# Side-chain replacements in a minibinder against a bacterial TPR protein

We start with a helical minibinder of 93 residues, resting against a bacterial tetratricopeptide repeat (TPR) protein. All the structures and binding outcomes here come from computation, and none has been measured.

Here is the starting design: SEEFREEVEAFVEEVEELFELAEERAKSGGKASMKRIAQAFLALIYYGEYLLAALDGSDLDPKEKERYAKLLEELLRALRREITRFFRIFSKR

And here is the target: MNKIFDPNNPIIKLCISGMELEESGNSEDAITMFHKAWHEASDDYERFIASYHIARIQKSVTDKLKWMETSLQCALKINDDNVKSAYPTLYLHIAKCYEKLGDSENAKRNYELSNSAKAAPADEGPFYHGTKADVYGKIKVQNFAKEKCRVLH

Co-folded model of the target and the binder:
């Protein structure tokens, strides 16, 4: 049912390996891993995750639009609180793709869908909600990330 | 523009809270707790990627855009590294 992060799920393993390769600068190997994850995916969660990673690394506007829409369609079939957290970013990227292609009607529609999805976040405790934050956010974030990296090594 | 700044500040705070929760749960949590932590990491990655894309089309001045872009990119890198590290830890168990 909920397979987004299961250490034994082979699709999650491929996506994790792809992200690690991406972070080490091995972009072509990362792309290969994400495509392997897509081809081996067996349910809508796995297809959503794999296609999203393929979409976000595309340089071609046409290819990015194709994969973002594929990921959105998989997410819409699931439509649970976890995939809903991705709707704002999926609709926004699709809108930007249509805008670059000169399709202003579809661009406007997807911008509106992105704004609507952002206004109705999933309610799952501290994981997805807006709160007021300190004005020193940049400084805090750099120190926080640096501290967490050291502690976890 | 003020709303965007507030969203980034909220994002920072949620990332900090998630990293603290993940650390606590790594000591005492089971496999079910890890799945919810992973879901939270993915949700924040999507939110950060939304903010980065929204930044591009915002009315902030170029100096602020550059500053927020670097901040968001660094947070996204930290989130991706952290989810990878947690996967490796729990794969061994």
């Amino acid at each position: 049912m909920n397979k987004i992060f299961d250490p034994n799920n082979p699709i999650i393993k491929l996506c994790i390996s792809g992200m690690e390769l991406e972070e080490s600068g091995n972009s072509e190997d990362a792309i290969t891993m994400f495509h392997k994850a897509w081809h081996e995916a067996s349910d809508d969660y796995e297809r959503f995750i794999a296609s999203y990673h393929i979409a976000r690394i595309q340089k071609s506007v046409t290819d990015k639009l194709k994969w973002m829409e594929t990921s959105l369609q998989c997410a819409l079939k699931i439509n649970d609180d976890n995939v809903k957290s991705a709707y704002p970013t999926l609709y926004l990227h699709i809108a930007k793709c249509y805008e670059k292609l000169g399709d202003s009607e579809n661009a406007k529609r997807n911008y509106e869908l992105s704004n609507s999805a952002k206004a109705a976040p999933a309610d799952e405790g501290p994981f997805y909600h807006g709160t007021k934050a300190d004005v020193y956010g940049k400084i805090k974030v750099q120190n926080f990330a640096k501290e967490k990296c050291r502690v976890l090594h | 523009s003020e709303e965007f700044r507030e969203e980034v500040e909220a994002f920072v705070e949620e990332v900090e809270e998630l990293f603290e929760l993940a650390e606590e749960r790594a000591k005492s949590g089971g496999k079910a707790s890890m799945k919810r932590i992973a879901q939270a990491f993915l949700a924040l990655i999507y939110y950060g990627e939304y903010l980065l894309a929204a930044l591009d089309g915002s009315d902030l001045d170029p100096k602020e855009k550059e500053r927020y872009a670097k901040l968001l990119e660094e947070l996204l890198r930290a989130l991706r590294r952290e989810i990878t590290r947690f996967f490796r830890i729990f794969s061994k168990r």

The binder's second helix lays Tyr46 and Tyr50 against the target's helices. Its third sets Phe87 on a largely nonpolar patch and pairs arginines with the target's Glu20 and Glu23, while its first reaches the target's Lys118, Phe127 and Phe144. Each step makes replacements in the best binder so far, which we call the baseline.

1. We begin with methionine in place of Arg77, which lies in helix 3 against the target's Glu23. The predicted interface is plausibly as stable as before. The pose shifts and methionine keeps that contact, suggesting that the charge is dispensable here. The baseline stays.

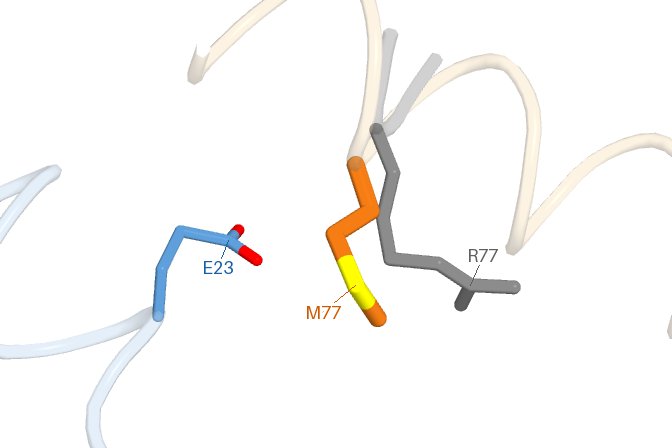
Methionine in place of Arg77 beside target Glu23, with the old side chain gray, the new one orange and the target's residues blue. Throughout, dashed lines are the polar contacts of just the one model drawn; the text goes by what most predictions agree on, which may be fewer bonds.

2. Next comes leucine in place of both Tyr46, which touches the target's Phe48, Tyr52 and Ala86, and Arg85, which has no steady partner. With these in place, modeled binding stays about level, and neither is kept. Leu46 meets target Tyr52, Ala86 and Phe127 in a shifted pose, so an aromatic ring seems optional here.

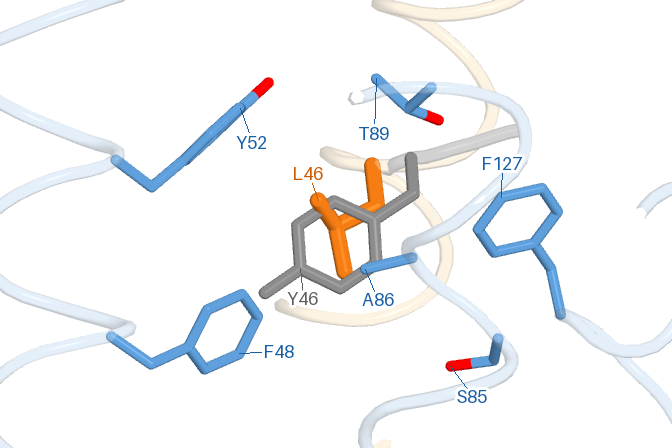
Leucine in place of Tyr46, among target Phe48, Tyr52, Ala86 and Phe127.

3. Now we put lysine in place of Glu7, tryptophan in place of Phe19 and glutamate in place of Arg80. Glu7 and Arg80 form salt bridges with the target's Lys118 and Glu23, and Phe19 touches its Phe144. Predicted binding is far worse than the baseline's, and the set is dropped. No reliable pose emerges. Both charge reversals could turn attraction into repulsion, but we cannot separate them from the bulkier ring.

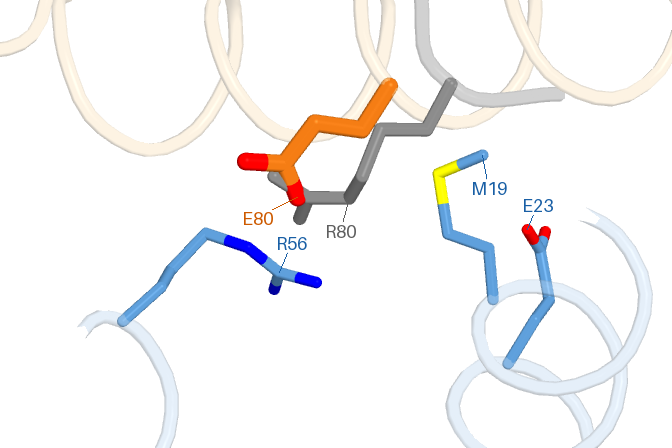
Glutamate in place of Arg80, with target Met19, Glu23 and Arg56.

4. We try isoleucine in place of Ala10, valine in place of Phe19 and glutamine in place of Glu49. Ala10 has no regular contact, Phe19 meets target Phe144, and Glu49 hydrogen-bonds to target Tyr52. Computed affinity turns out far lower, so the baseline stands. The pose is too uncertain to interpret. Losing Phe19 is common to this step and the previous one, which makes it a suspect.

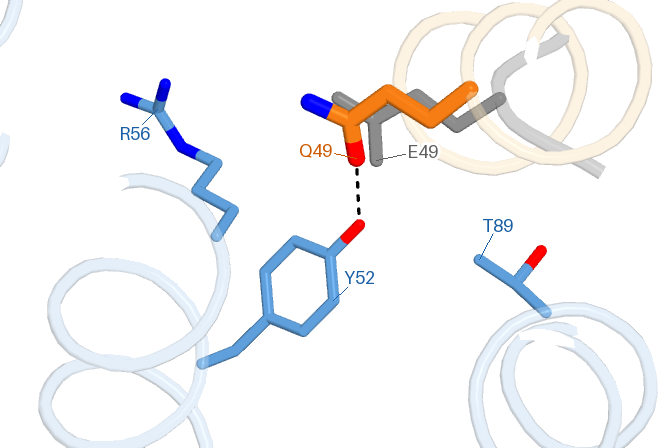
Glutamine in place of Glu49, with target Tyr52, Arg56 and Thr89.

5. What we model here is lysine in place of Arg67, a helix 3 residue with no lasting target contact, and it appears to leave binding unaffected. Lysine only grazes the target's His153, probably too lightly to matter, and we keep arginine.

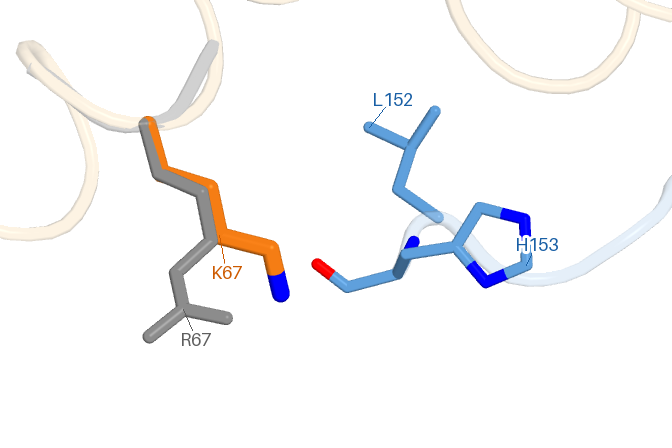
Lysine in place of Arg67 near target Leu152 and His153, with the old binder laid onto the new pose.

6. Consider valine in place of Lys35, which hydrogen-bonds from helix 2 to the backbone of the target's Asn2. This seems to enhance predicted affinity greatly, and becomes the baseline. Valine rests against target Phe5. The pose shifts, bringing binder Ile83 onto target Met19 and binder Phe90 onto target Pro7, although binder Glu49 loses its hold on target Tyr52. Nonpolar packing across this region probably outweighs the lost hydrogen bonds, for which water competes.

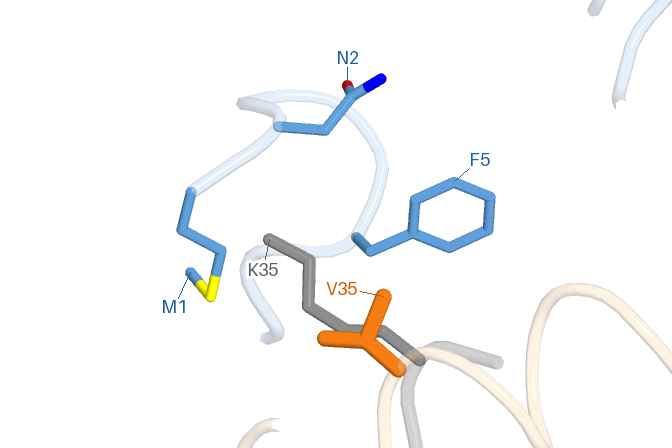
Valine in place of Lys35, beside target Met1, Asn2 and Phe5.

7. Here we have arginine in place of Glu16, aspartate in place of Glu49 and glutamate in place of Ser91. Glu16 has no steady partner, Glu49 skims target Tyr52 and its neighbors, and Ser91 touches target Pro7. The predicted interface is plausibly more stable, and all three carry forward. Arg16 lies against target Val141 and Phe144, Asp49 restores the hydrogen bond to Tyr52, and Glu91 brushes target Pro7 and Lys13. Any of these may contribute.

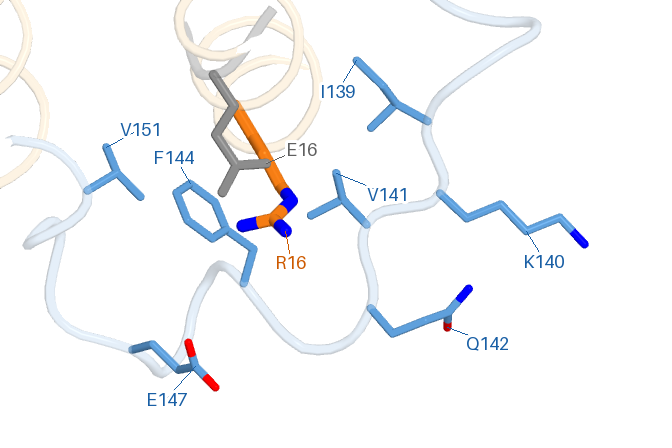
Arginine in place of Glu16, near target Val141, Gln142 and Phe144.

8. We put methionine in place of Arg80 and leucine in place of Arg88. Arg80 forms salt bridges with the target's Glu22 and Glu23, while Arg88 pairs with its Glu20 and hydrogen-bonds to its Ser17. With these in place, modeled binding falls sharply, and both are dropped. Met80 still touches target Met19 and Glu22, but Leu88 loses contact. This acidic stretch likely needs positive partners, which nonpolar side chains cannot supply.

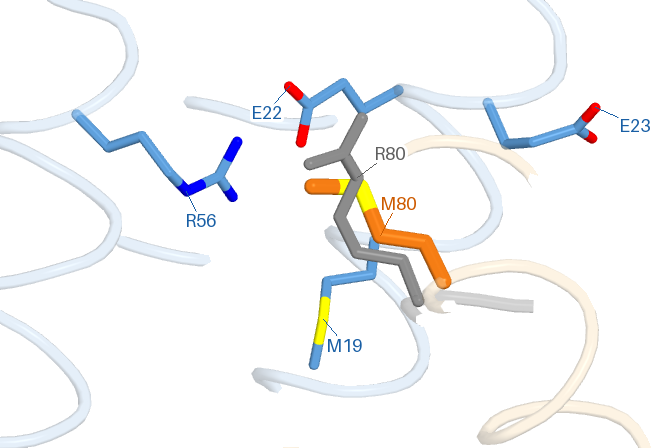
Methionine in place of Arg80, facing target Met19, Glu22, Glu23 and Arg56.

9. In helix 2 we try lysine in place of Ala43, which just reaches target Ser85 and Phe127, and asparagine in place of Gly57, which has no steady contact. Predicted binding is better than the baseline's, and we adopt both. Lys43 now packs against those two residues, and Asn57 hydrogen-bonds to target Lys96 and Tyr111. The longer side chains plausibly close gaps, though their separate contributions are unknown.

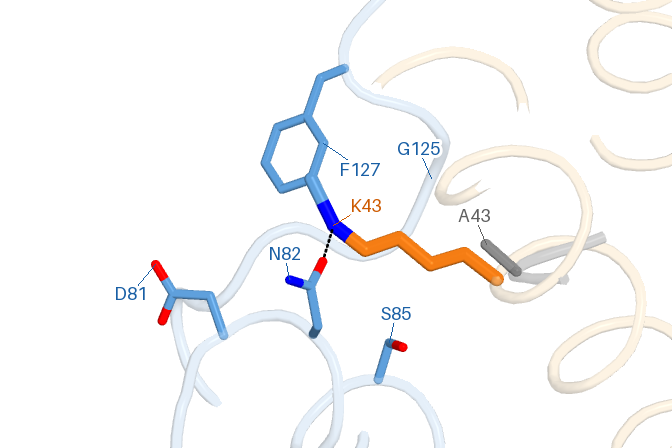
Lysine in place of Ala43, near target Asp81, Ser85 and Phe127.

10. Next are isoleucine in place of Gln39, which brushes target Ile4, Phe5 and Asn82, and methionine in place of Leu42, which rests on that same Phe5. Computed affinity turns out essentially unchanged, and neither is kept. Ile39 settles against Asn82 and Met42 stays on Phe5, apparently an even trade.

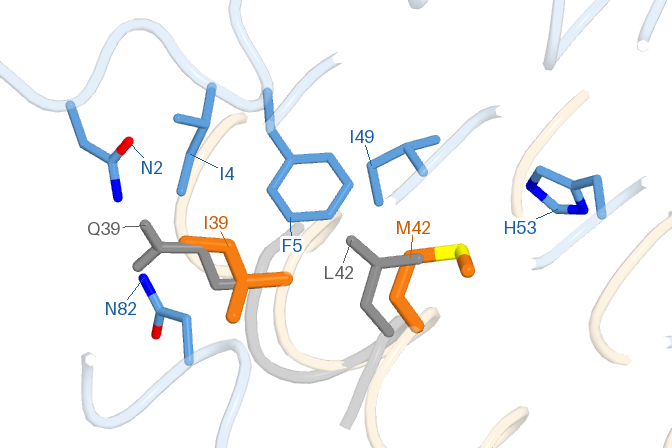
Isoleucine in place of Gln39 and methionine in place of Leu42, near target Ile4, Phe5 and Asn82.

11. Now we model leucine in place of Glu17, which grazes target Thr131, and aspartate in place of Glu74, which pairs with target Lys148. This appears to leave predicted binding unaffected, so the baseline stays. Leu17 only skims target Tyr136, and the shorter Asp74 loses the salt bridge, which may therefore be worth little.

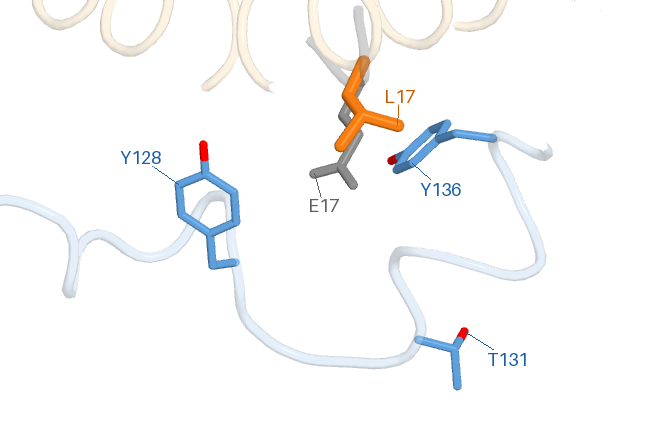
Leucine in place of Glu17, near target Tyr128, Thr131 and Tyr136.

12. We take lysine in place of Arg25, isoleucine in place of Val35 and methionine in place of Leu42. Arg25 has no regular partner, Val35 by now only brushes target Phe5, and Leu42 lies against it. The set seems to leave predicted affinity intact and is not adopted. Ile35 and Met42 both contact Phe5, but binder Phe87 loses it, so gains and losses may cancel.

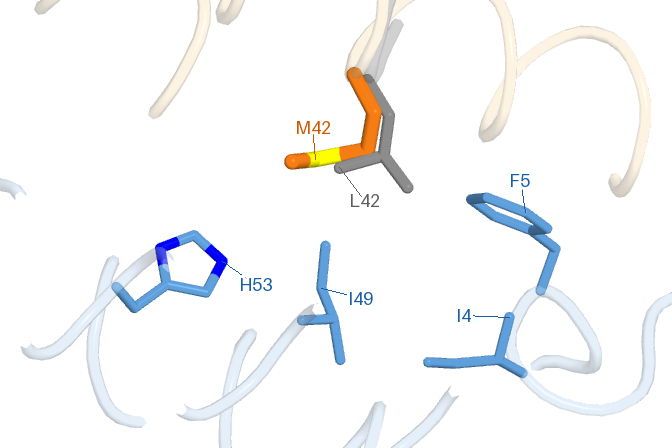
Methionine in place of Leu42, among target Ile4, Phe5, Ile49 and His53.

13. Then come tyrosine in place of Leu21, valine in place of Phe87 and alanine in place of Phe90. Leu21 currently lacks a steady contact, Phe87 touches the target's Phe5, Pro7, Ile12, Lys13 and Ile16, and Phe90 touches its Pro7. The predicted interface is plausibly as stable as before, and the baseline stands. Tyr21 finds no partner, Val87 retains Pro7 and Ile16, and Ala90 retains Pro7. The contacts do not explain why losing both rings costs so little.

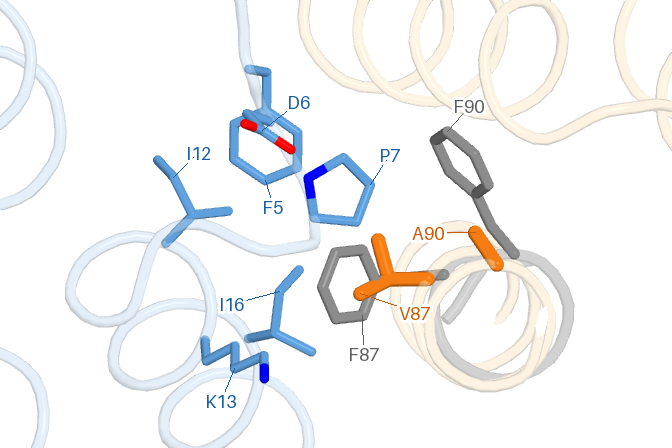
Valine in place of Phe87 and alanine in place of Phe90, near target Phe5, Pro7 and Ile16.

14. We put tyrosine in place of Asn57, glutamate in place of Arg80 and valine in place of Ile83. Asn57 hydrogen-bonds to the target's Lys96 and Tyr111, Arg80 pairs with its Glu22 and Glu23, and Ile83 touches its Phe5 and Met19. With these in place, modeled binding falls steeply, and none is kept. Tyr57 finds packing and a hydrogen bond to target Glu99, but Glu80 sits near the like-charged Glu22 and Val83 scarcely reaches Met19. Lost salt bridges, repulsion and looser packing are all likely costs.

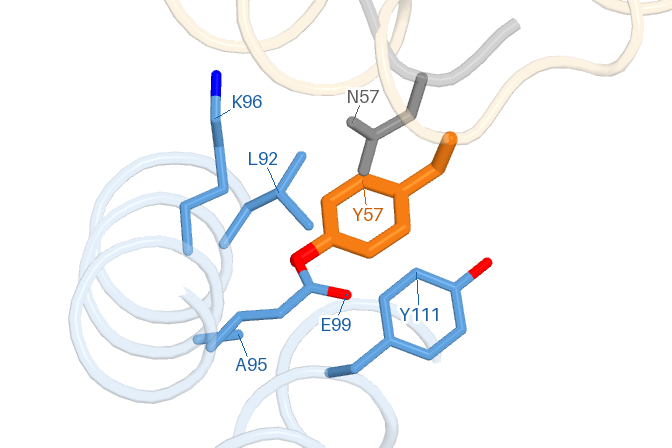
Tyrosine in place of Asn57, among target Leu92, Lys96, Glu99 and Tyr111.

15. In helix 1 we try leucine in place of Val12, which touches the target's Cys149. Predicted binding is on par with the baseline's, and valine stays. Leucine makes no steady contact, suggesting that this one contributes little.

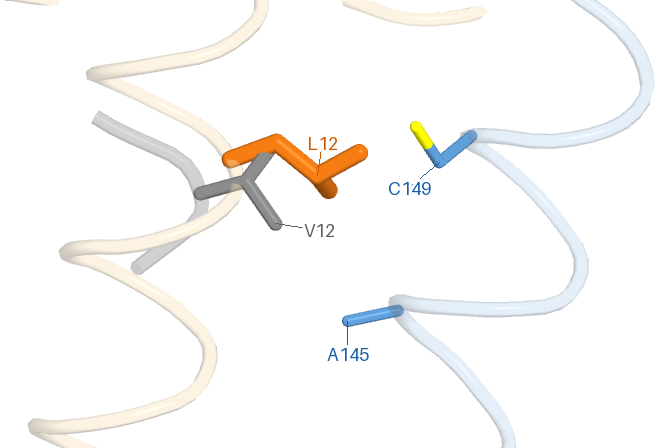
Leucine in place of Val12, near target Ala145 and Cys149.

16. Next we have lysine in place of Arg67, which now grazes target Val151, and alanine in place of Leu71, which rests on target Lys148. Computed affinity turns out about the same, and neither is kept. Lysine preserves the light touch while alanine loses contact, so this part of helix 3 probably bears little load.

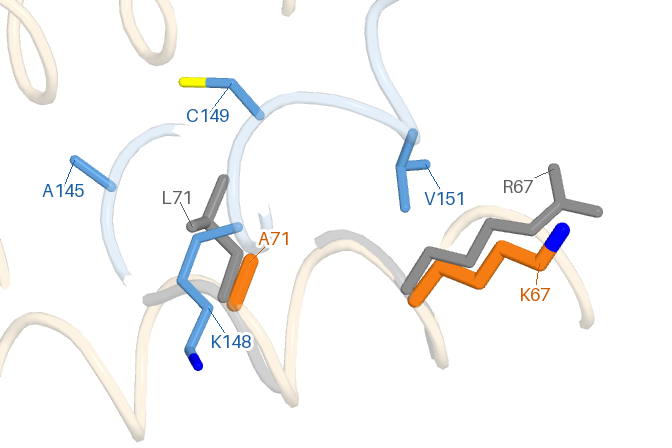
Alanine in place of Leu71 and lysine in place of Arg67, near target Lys148 and Val151.

17. We model aspartate in place of the binder's Glu20, which skims target Gln142, and leucine in place of Tyr50, which lies across target Pro88, Thr89, Leu92 and Lys118. This appears to impair predicted binding severely, and both are dropped. Asp20 has no steady partner. Leu50 keeps its other packing but loses Lys118 and a backbone hydrogen bond to Thr89, and binder Glu7 loses its salt bridge to Lys118. Tyrosine's reach may be what matters, though it is not tested alone.

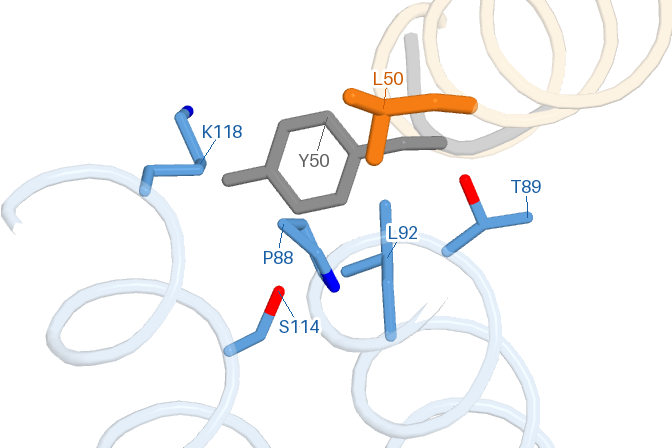
Leucine in place of Tyr50, among target Pro88, Thr89, Leu92 and Lys118.

18. We take arginine in place of the binder's Glu20, alanine in place of Ile83 and tyrosine in place of Arg88. The first grazes the target's Gln142, the second touches its Phe5 and Met19, and the third bonds to its Ser17 and Glu20. The set seems to diminish predicted affinity greatly and is dropped. Arg20 and Tyr88 find no lasting partners, and Ala83 only brushes target Ile16 and Met19. A weaker grip by helix 3 is the likely cause.

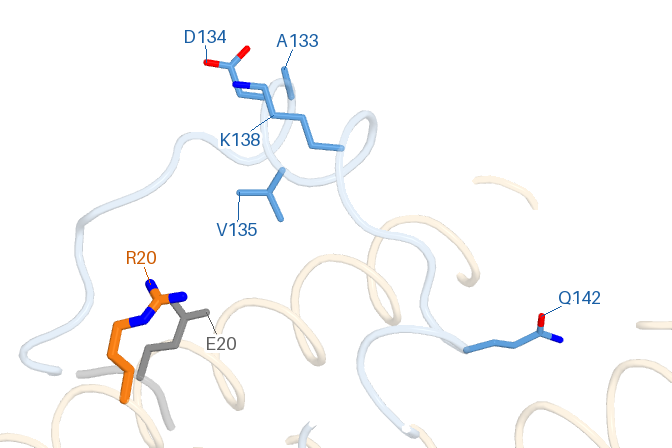
Arginine in place of binder Glu20, near target Asp134, Lys138 and Gln142.

Our best design is therefore the baseline from step 9, carrying Arg16, Val35, Lys43, Asp49, Asn57 and Glu91. It is predicted to bind far better than the start, with a confidently modeled interface.

Here is its sequence: SEEFREEVEAFVEEVRELFELAEERAKSGGKASMVRIAQAFLKLIYYGDYLLAALDNSDLDPKEKERYAKLLEELLRALRREITRFFRIFEKR

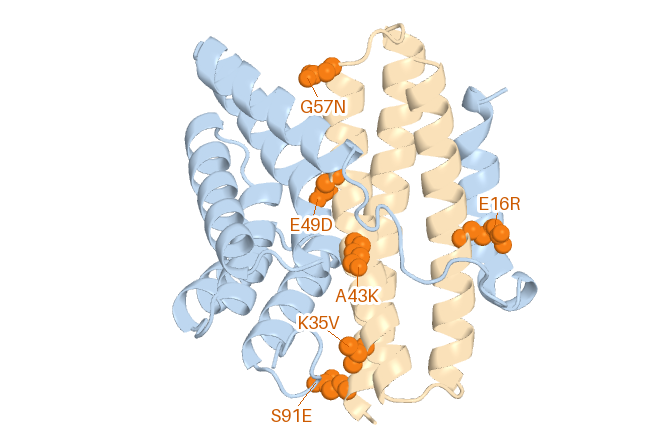
The whole final complex, with the target pale blue, the binder pale orange and the side chains that differ from the start as orange spheres.

So what does this target want? Around its Phe5, Pro7 and Met19, the predictions favor nonpolar packing. Valine at binder position 35 is the only gain traced to a single replacement, isoleucine seems acceptable there, and Ile83 appears to need its bulk. Opposite the target's Glu20, Glu22 and Glu23, they favor positive charge, supplied by binder Arg80 and Arg88. Along helix 2 they favor the long ring of Tyr50, the reach of Lys43 and hydrogen bonds from Asp49 and Asn57, with Arg16 adding contact from helix 1, although this evidence comes from grouped replacements.

Binder positions 46, 67, 71, 74, 77, 87 and 90 look more forgiving. The predictions argue against neutralizing or reversing the charge at 80, removing it at 88, shrinking Ile83 or Tyr50, and, less certainly, replacing Phe19.